Nanobody substitutions against a DUF5713 family protein

The target is a bacterial DUF5713 family protein, possibly a single domain of it.

Target sequence: MCNFLVDKCKAIFLNVCERIEQEKPQNLDKLYAITHEATEQINDLQDEFDENDSEIETVARDCFGTTMYFIAQTYGFEDADIEELIAPRDW

Starting nanobody, numbered sequentially along the chain: EVQLVESGGGLVQPGGSLRLSCAASGRTDDILAMGWFRQAPGKGRELVASILIILDKTYYPDSVEGRFTISRDNAKRMVYLQMNSLRAEDTAVYYCAAGDSDTGLKGYRYWGQGTQVTVSS

Predicted structure:
Amino acid sequence: MCNFLVDKCKAIFLNVCERIEQEKPQNLDKLYAITHEATEQINDLQDEFDENDSEIETVARDCFGTTMYFIAQTYGFEDADIEELIAPRDW
Amino acid sequence: EVQLVESGGGLVQPGGSLRLSCAASGRTDDILAMGWFRQAPGKGRELVASILIILDKTYYPDSVEGRFTISRDNAKRMVYLQMNSLRAEDTAVYYCAAGDSDTGLKGYRYWGQGTQVTVSS
């Protein structure tokens, strides 16, 4: 299992939480700006994910989207669209 | 499936404390988030504490920040809510909730039965 890759993704998601707490986005557009930047950082890790079999890649993709969605819901963005939260994904 | 059972609710005076417990059982390996919600009569369900398990990141809304603390004991499959400096407006039914990656992107899918907390003189 790619525990090292999971740790890198954890850091990216923790940074999303910190940015939301500091910037206090007041609308979905400002939230999406934060999550799009984080999604681009995950894109940069894609070469490391491509070294895994396709079943592992599918599970990782579901976890990333679900985690981003829980972050949005946690901070009160119940109407956030998961497709928009991770729109720039190439995974 | 995941089962959640709350305990620890009761009657307490303003300024008092209570500790709620949530026992989790079943297939808990895929749980990504756990939280405590409350619902007062005639109001919607409100998040009062959460933890994103893989991130070990906790969250509290302003209304309870500094008074409520979520914690967990992975070995016992327990999540707790320590509630201090309780106020009348904290009166509600409190629910433990959990969400996993298997539900797609639907959020908190598993819920306990609820435990009543009443803050009154």

All structures here are computer models, and every effect on binding is predicted from them rather than measured.

Does a candidate with L52Y and Y59R, both in CDR2, bind more tightly than the starting nanobody, the first reference?

Prediction: No; binding is far weaker. In the reference, binder Leu52 rests on target Phe70 and Ile71, and binder Tyr59 on target Thr74 and Tyr75. The candidate cannot be placed reliably on the target. Added bulk or added charge may disrupt this largely nonpolar surface.

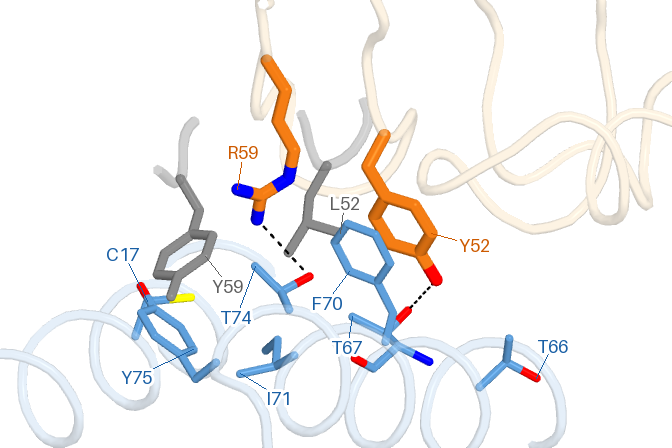
L52Y and Y59R near target Phe70, Ile71, Thr74 and Tyr75, with old side chains gray, new ones orange and target residues blue. Here and below, any dashes link polar atoms that lie close in one sampled model; a bond that most other predictions lack is treated as absent in the text.

Would S50T in CDR2 with S101G in CDR3 be a gain or a loss for binding?

Prediction: Neither one. Threonine's extra methyl group turns a glancing contact with target Thr74 into a closer one, while binder position 101 stays peripheral, near target Thr66. The reference stands.

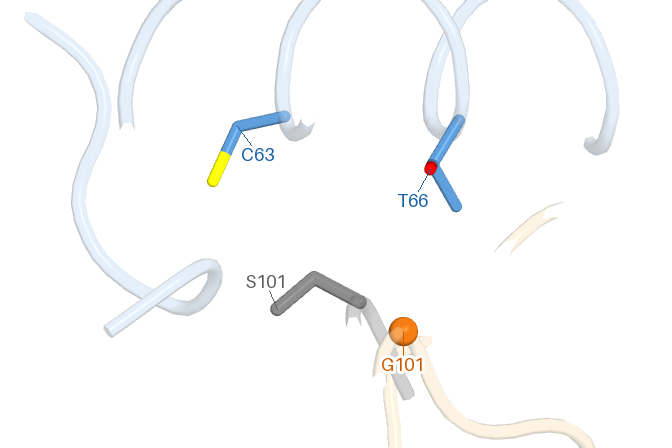
S101G beside target Cys63 and Thr66.

L32M in CDR1: keep or toss?

Prediction: Keep; binding improves. Like leucine, methionine lies against target Thr66 and Phe70, but its longer, flexible chain also reaches Thr67, which may explain the gain. Elsewhere, binder Leu55 trades target Leu14 for Thr67 and Ile71, and the backbone of binder Leu105 hydrogen-bonds to target Tyr69. This candidate becomes the reference.

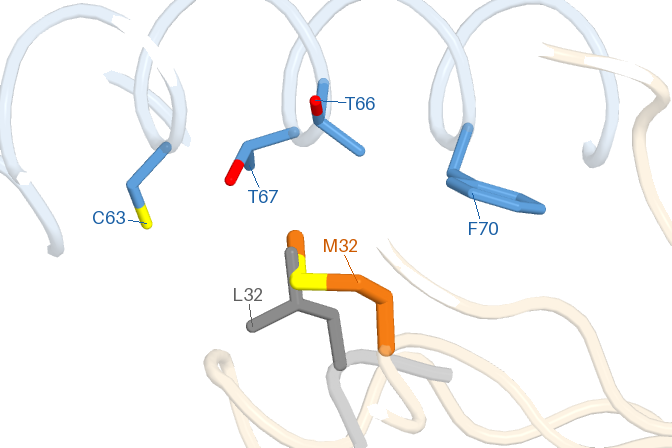
L32M beside target Thr66, Thr67 and Phe70.

Does the candidate with L55K and Y59F in CDR2 bind more tightly than the reference?

Prediction: No; binding is much weaker. Binder Leu55 sits among target Lys10, Phe13, Thr67 and Ile71. Lysine leaves that patch for target Leu14, Cys17 and a salt bridge with Glu21. The pose shifts, and binder Phe59 meets target Gly76 and Glu78 in place of Tyr75. The salt bridge apparently cannot repay the lost packing.

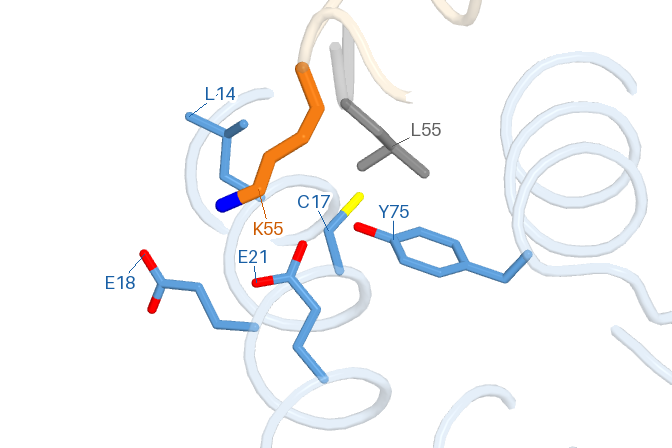
L55K near target Leu14, Cys17 and Glu21, with the old binder laid onto the new pose.

Would G99E with L105F, both in CDR3, be a gain or a loss?

Prediction: A gain. Binder Glu99 lies against target Phe70, which glycine only grazes. Binder Phe105 gives up leucine's backbone hydrogen bond but offers target Tyr69 and Ile82 a broader, aromatic surface. Binder Ser50 also gains a hydrogen bond to the backbone of target Thr74. Either substitution could be responsible, and both enter the reference.

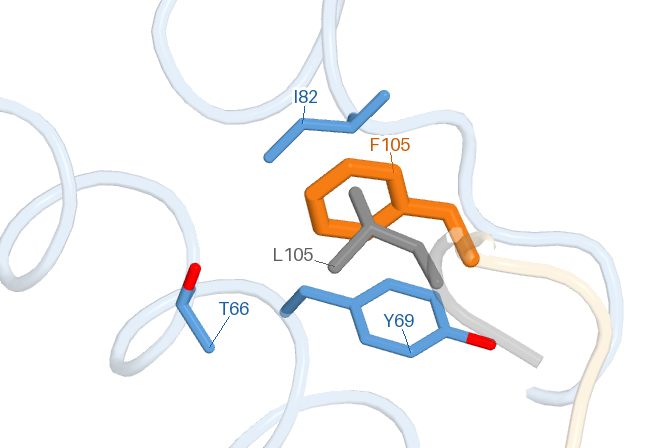
L105F beside target Thr66, Tyr69 and Ile82.

L52A in CDR2 with E99V in CDR3: keep or toss?

Prediction: Toss; binding worsens sharply. Binder Ala52 still touches target Phe70 and Thr74 but no longer reaches Ile71, and binder position 99 moves from target Phe70 to Gln73. Binder Leu55 also loses target Phe13. Thinner nonpolar packing is a plausible cause, though the substitutions cannot be separated.

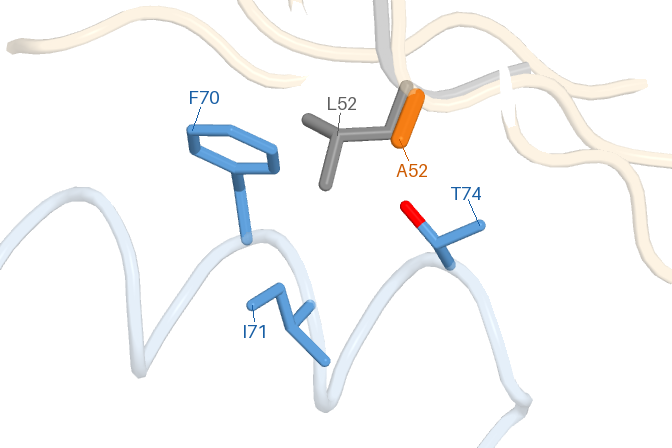
L52A beside target Phe70, Ile71 and Thr74.

Do I51L in CDR2 and F105L in CDR3 make the nanobody bind more tightly?

Prediction: No; binding is weaker. Binder position 51 only brushes target Thr74 either way. Binder Leu105 keeps target Tyr69 and Ile82 and regains its backbone hydrogen bond to Tyr69, while binder Lys106 loses its own. The ring at 105 may fit better, but I51L could also contribute.

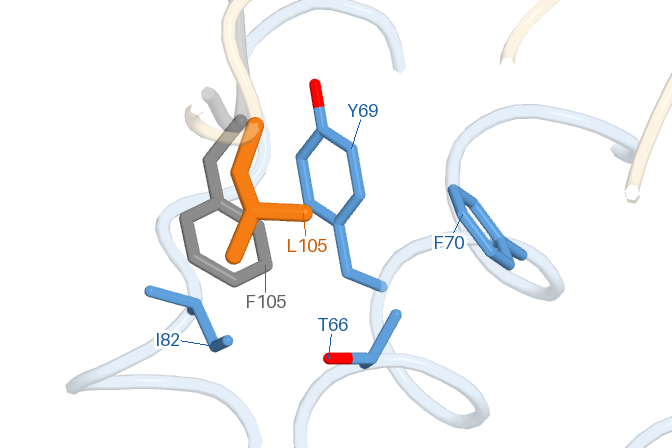
F105L beside target Tyr69 and Ile82.

Would T58V with Y59K in CDR2 be a gain or a loss?

Prediction: A large loss. No dependable pose emerges. Binder Thr58 has little contact beyond a brush with target Tyr75, whereas binder Tyr59 covers target Thr74 and Tyr75. As with Y59R, a positive charge replaces the ring, which suggests a poor match, although each comes with another substitution.

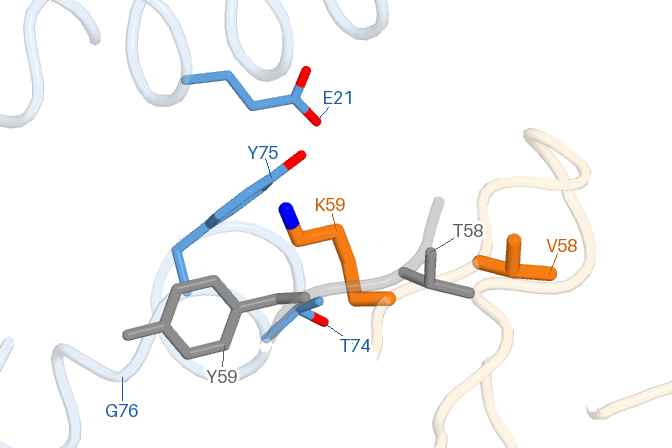
T58V and Y59K near target Thr74, Tyr75 and Gly76.

A33V in CDR1 with K57R in CDR2: keep or toss?

Prediction: Keep; binding improves. Binder Ala33 hardly reaches target Thr74, but the branched valine presses against both Thr74 and Phe70, perhaps filling spare room. Binder Arg57 preserves lysine's contact with target Cys17 and salt bridge with Glu21. Binder Glu99 and Phe105 also pick up target Gln73 and Thr66, respectively. The pair is carried into the reference.

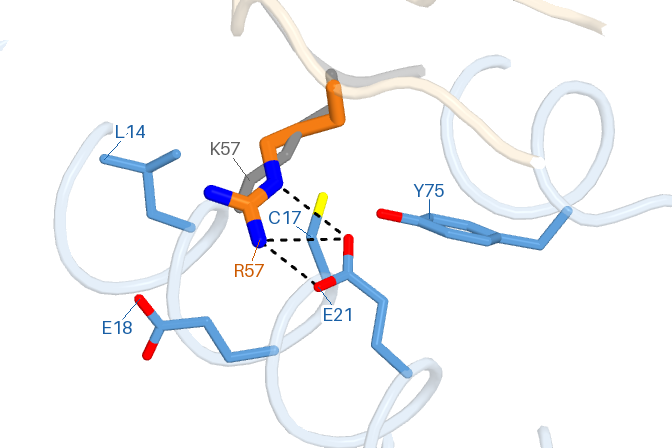
K57R beside target Cys17 and Glu21.

Does the candidate with L55F in CDR2 and F105Y in CDR3 bind more tightly than the reference?

Prediction: No, binding is essentially unchanged. Binder Phe55 holds target Lys10, Phe13 and Leu14 but loses Ile71. Binder Tyr105 meets target Thr66, Tyr69 and Ile82 just as phenylalanine does. Both sites seem to tolerate these aromatic rings, and the reference stays.

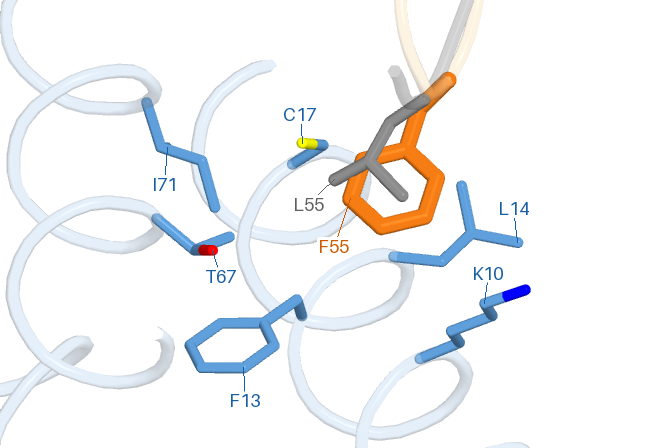
L55F among target Lys10, Phe13, Leu14 and Ile71.

Would S50R in CDR2 be a gain or a loss?

Prediction: A large loss. Binder Ser50 hydrogen-bonds to the backbone of target Thr74. Arginine bonds to the backbone of target Gln73 instead and adds a salt bridge with Glu78, but binder Glu99, Thr103 and Gly107 lose contacts with target Gln73, Phe70 and Tyr69, respectively. Since threonine appears tolerated, arginine's bulk probably unsettles CDR3.

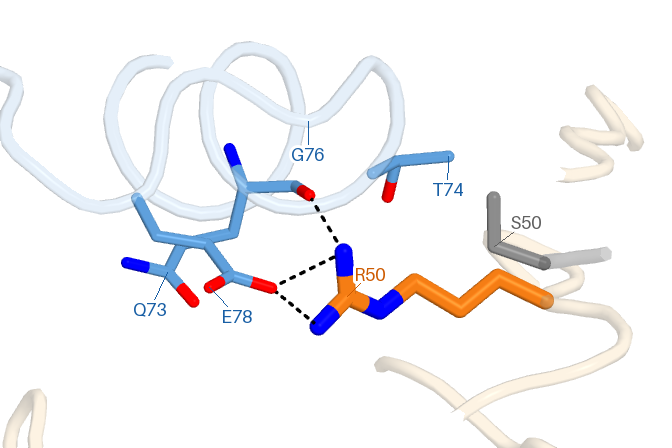
S50R near target Gln73, Thr74 and Glu78.

L55S with Y59F in CDR2: keep or toss?

Prediction: Toss; binding is far worse. Binder Leu55 spans target Lys10, Phe13, Leu14 and Ile71, whereas the small, polar serine merely skims Leu14. Binder Phe59 retains target Tyr75 but not Thr74, and several CDR3 contacts disappear. Uncovering the nonpolar patch is a likely cost, though this pair alone cannot show it.

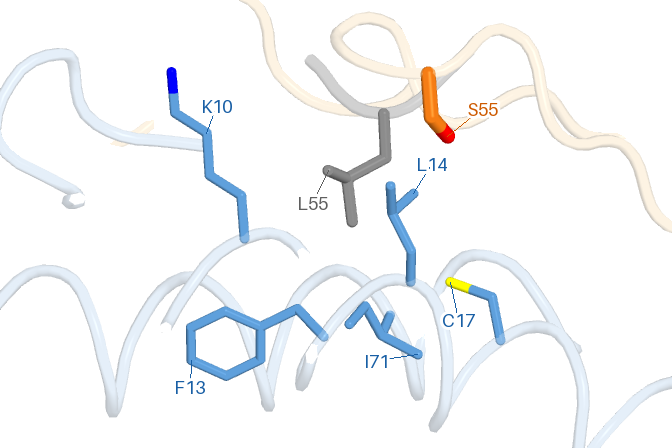
L55S near target Lys10, Phe13, Leu14 and Ile71.

Do R57K in CDR2 and E99G in CDR3 make the nanobody bind more tightly?

Prediction: No, binding is about the same. Binder Lys57 keeps target Cys17 and the Glu21 salt bridge. Binder Gly99 gives up most contact with target Phe70 and Gln73, while binder Met32 regains target Thr66. Undoing these earlier substitutions costs little, hinting that their partners, A33V and L105F, matter more. The reference is retained.

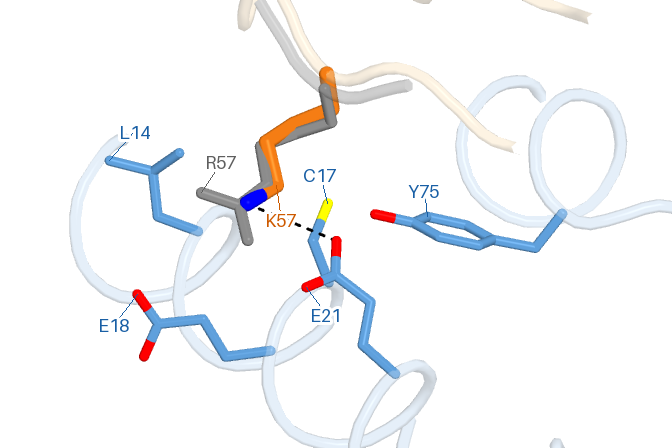
R57K beside target Cys17 and Glu21.

Would L52M with L55K in CDR2 be a gain or a loss?

Prediction: A large loss. The reference's two leucines together cover target Lys10, Phe13, Leu14, Phe70, Ile71 and Thr74, and without them the model finds no convincing arrangement. Methionine stays nonpolar, so the charged lysine is the likelier problem, though neither is tested alone.

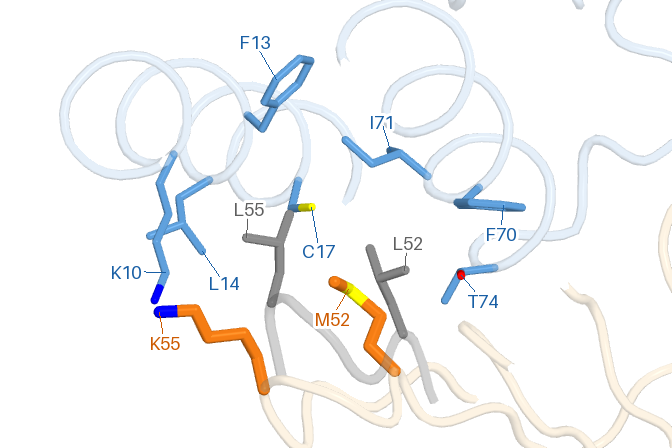
L52M and L55K near target Phe13, Leu14, Phe70 and Ile71, with the candidate laid onto the earlier design's pose.

S50H in CDR2 with G107R in CDR3: keep or toss?

Prediction: Toss; binding worsens greatly. Binder His50 hydrogen-bonds to target Thr74 but loses serine's snug fit. The backbone of binder Gly107 hydrogen-bonds to target Tyr69 and Gln73, whereas arginine makes no lasting contact, and other CDR3 contacts fall away. Either larger side chain may crowd the interface.

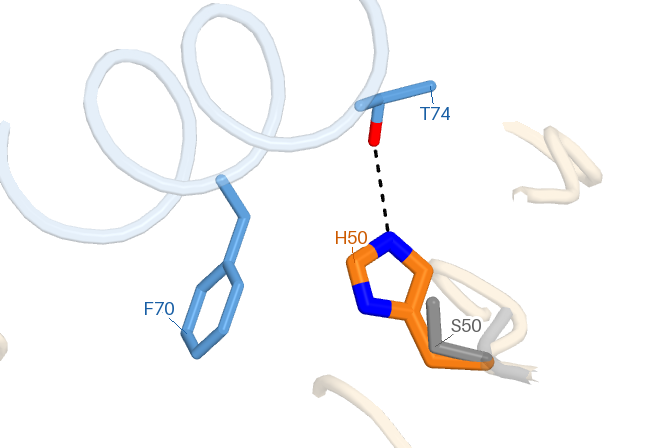
S50H near target Phe70 and Thr74, with the old binder laid onto the new pose.

Does the Y108N candidate, altered in CDR3, bind more tightly than the reference?

Prediction: No; binding is weaker. Binder Tyr108 leans on target Gln73, while the shorter asparagine finds no stable partner. New contacts appear, including a hydrogen bond from binder Glu99 to target Tyr69, but binder Thr103 loses target Phe70 and binder Phe105 loses Tyr69. The ring may help position the loop.

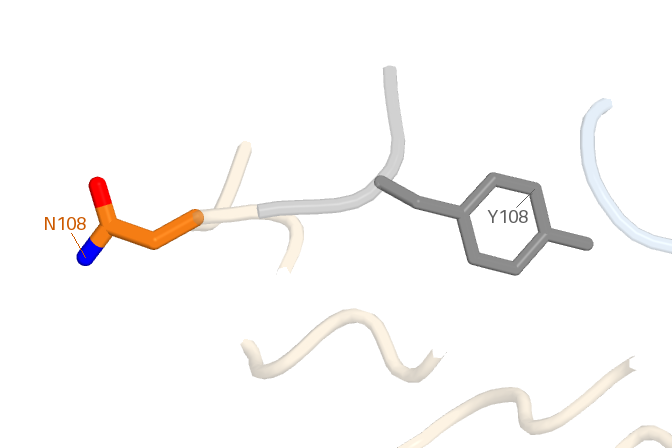
Y108N, with the old binder laid onto the new pose and no target residue close enough to draw.

Would Y59F in CDR2, on its own, be a gain or a loss?

Prediction: Neither one. Phenylalanine rests on target Thr74 and Tyr75 just as tyrosine does, so the hydroxyl appears dispensable. This points to L55S, and probably L55K, as the cause of the earlier losses involving Y59F. The reference keeps Tyr59.

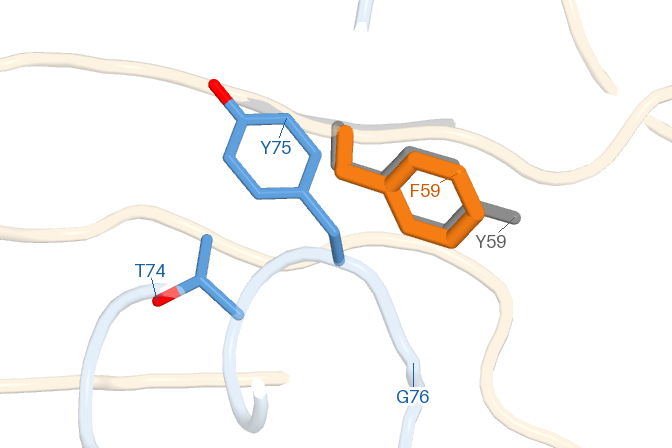
Y59F beside target Thr74, Tyr75 and Gly76.

S101W with Y108Q in CDR3: keep or toss?

Prediction: Toss; binding drops steeply. Unlike serine, binder Trp101 makes real contact with target Thr66 and Phe70, and binder Arg109 gains a salt bridge with target Glu78. However, position 108 loses target Gln73, and binder Thr103, Phe105 and Gly107 all lose contacts. The missing ring and the added bulk may both disturb CDR3.

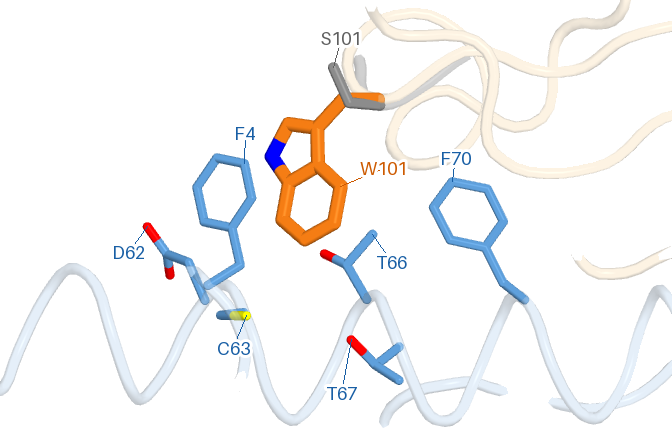
S101W near target Thr66 and Phe70.

Do L55Q and R57F in CDR2 make the nanobody bind more tightly?

Prediction: No; binding is far weaker, and the candidate has no trustworthy pose. Glutamine brings a polar amide to the site around target Phe13 and Leu14, and phenylalanine cannot replace arginine's salt bridge with target Glu21. Either mismatch could explain the result.

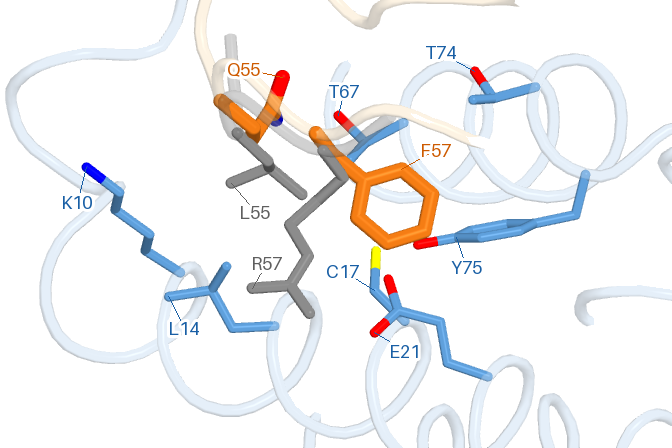
L55Q and R57F near target Lys10, Leu14, Cys17 and Glu21, with the candidate laid onto the earlier design's pose.

The best design overall carries L32M, A33V, K57R, G99E and L105F. It has a confidently modelled interface and is predicted to bind far better than the starting nanobody.

Final sequence: EVQLVESGGGLVQPGGSLRLSCAASGRTDDIMVMGWFRQAPGKGRELVASILIILDRTYYPDSVEGRFTISRDNAKRMVYLQMNSLRAEDTAVYYCAAEDSDTGFKGYRYWGQGTQVTVSS

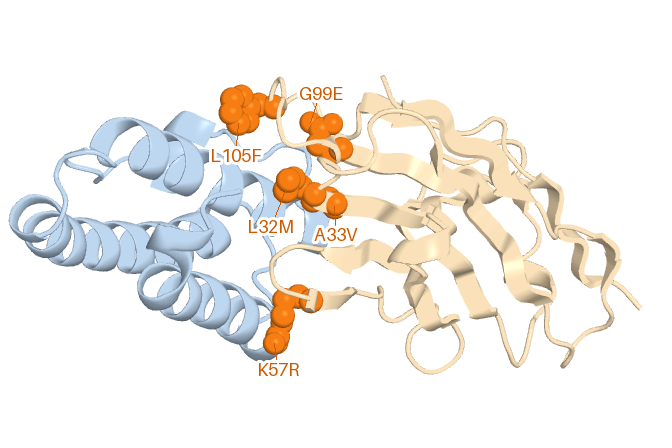
The final complex, with the target pale blue, the binder pale orange and side chains that differ from the start as orange spheres.

The predictions favor nonpolar coverage of the target helix bearing Phe70, Ile71 and Thr74, supplied by binder Met32, Val33 and Leu52. Binder position 55 suits leucine or phenylalanine against target Phe13 and Leu14, and position 57 suits lysine or arginine opposite target Glu21. Aromatic rings are favored at binder 59 against target Thr74 and Tyr75, at 105 against Tyr69 and Ile82, and at 108 against Gln73. Small residues at binder 50 and 107 appear to preserve hydrogen bonds to target Thr74, Tyr69 and Gln73.

The predictions disfavor polar or charged residues at binder 55, bulk at 50 and loss of the ring at 108. On evidence from paired substitutions only, they also argue against replacing Leu52 or Gly107, or putting a positive charge at 59. Here, a new salt bridge does not rescue a candidate that gives up existing packing.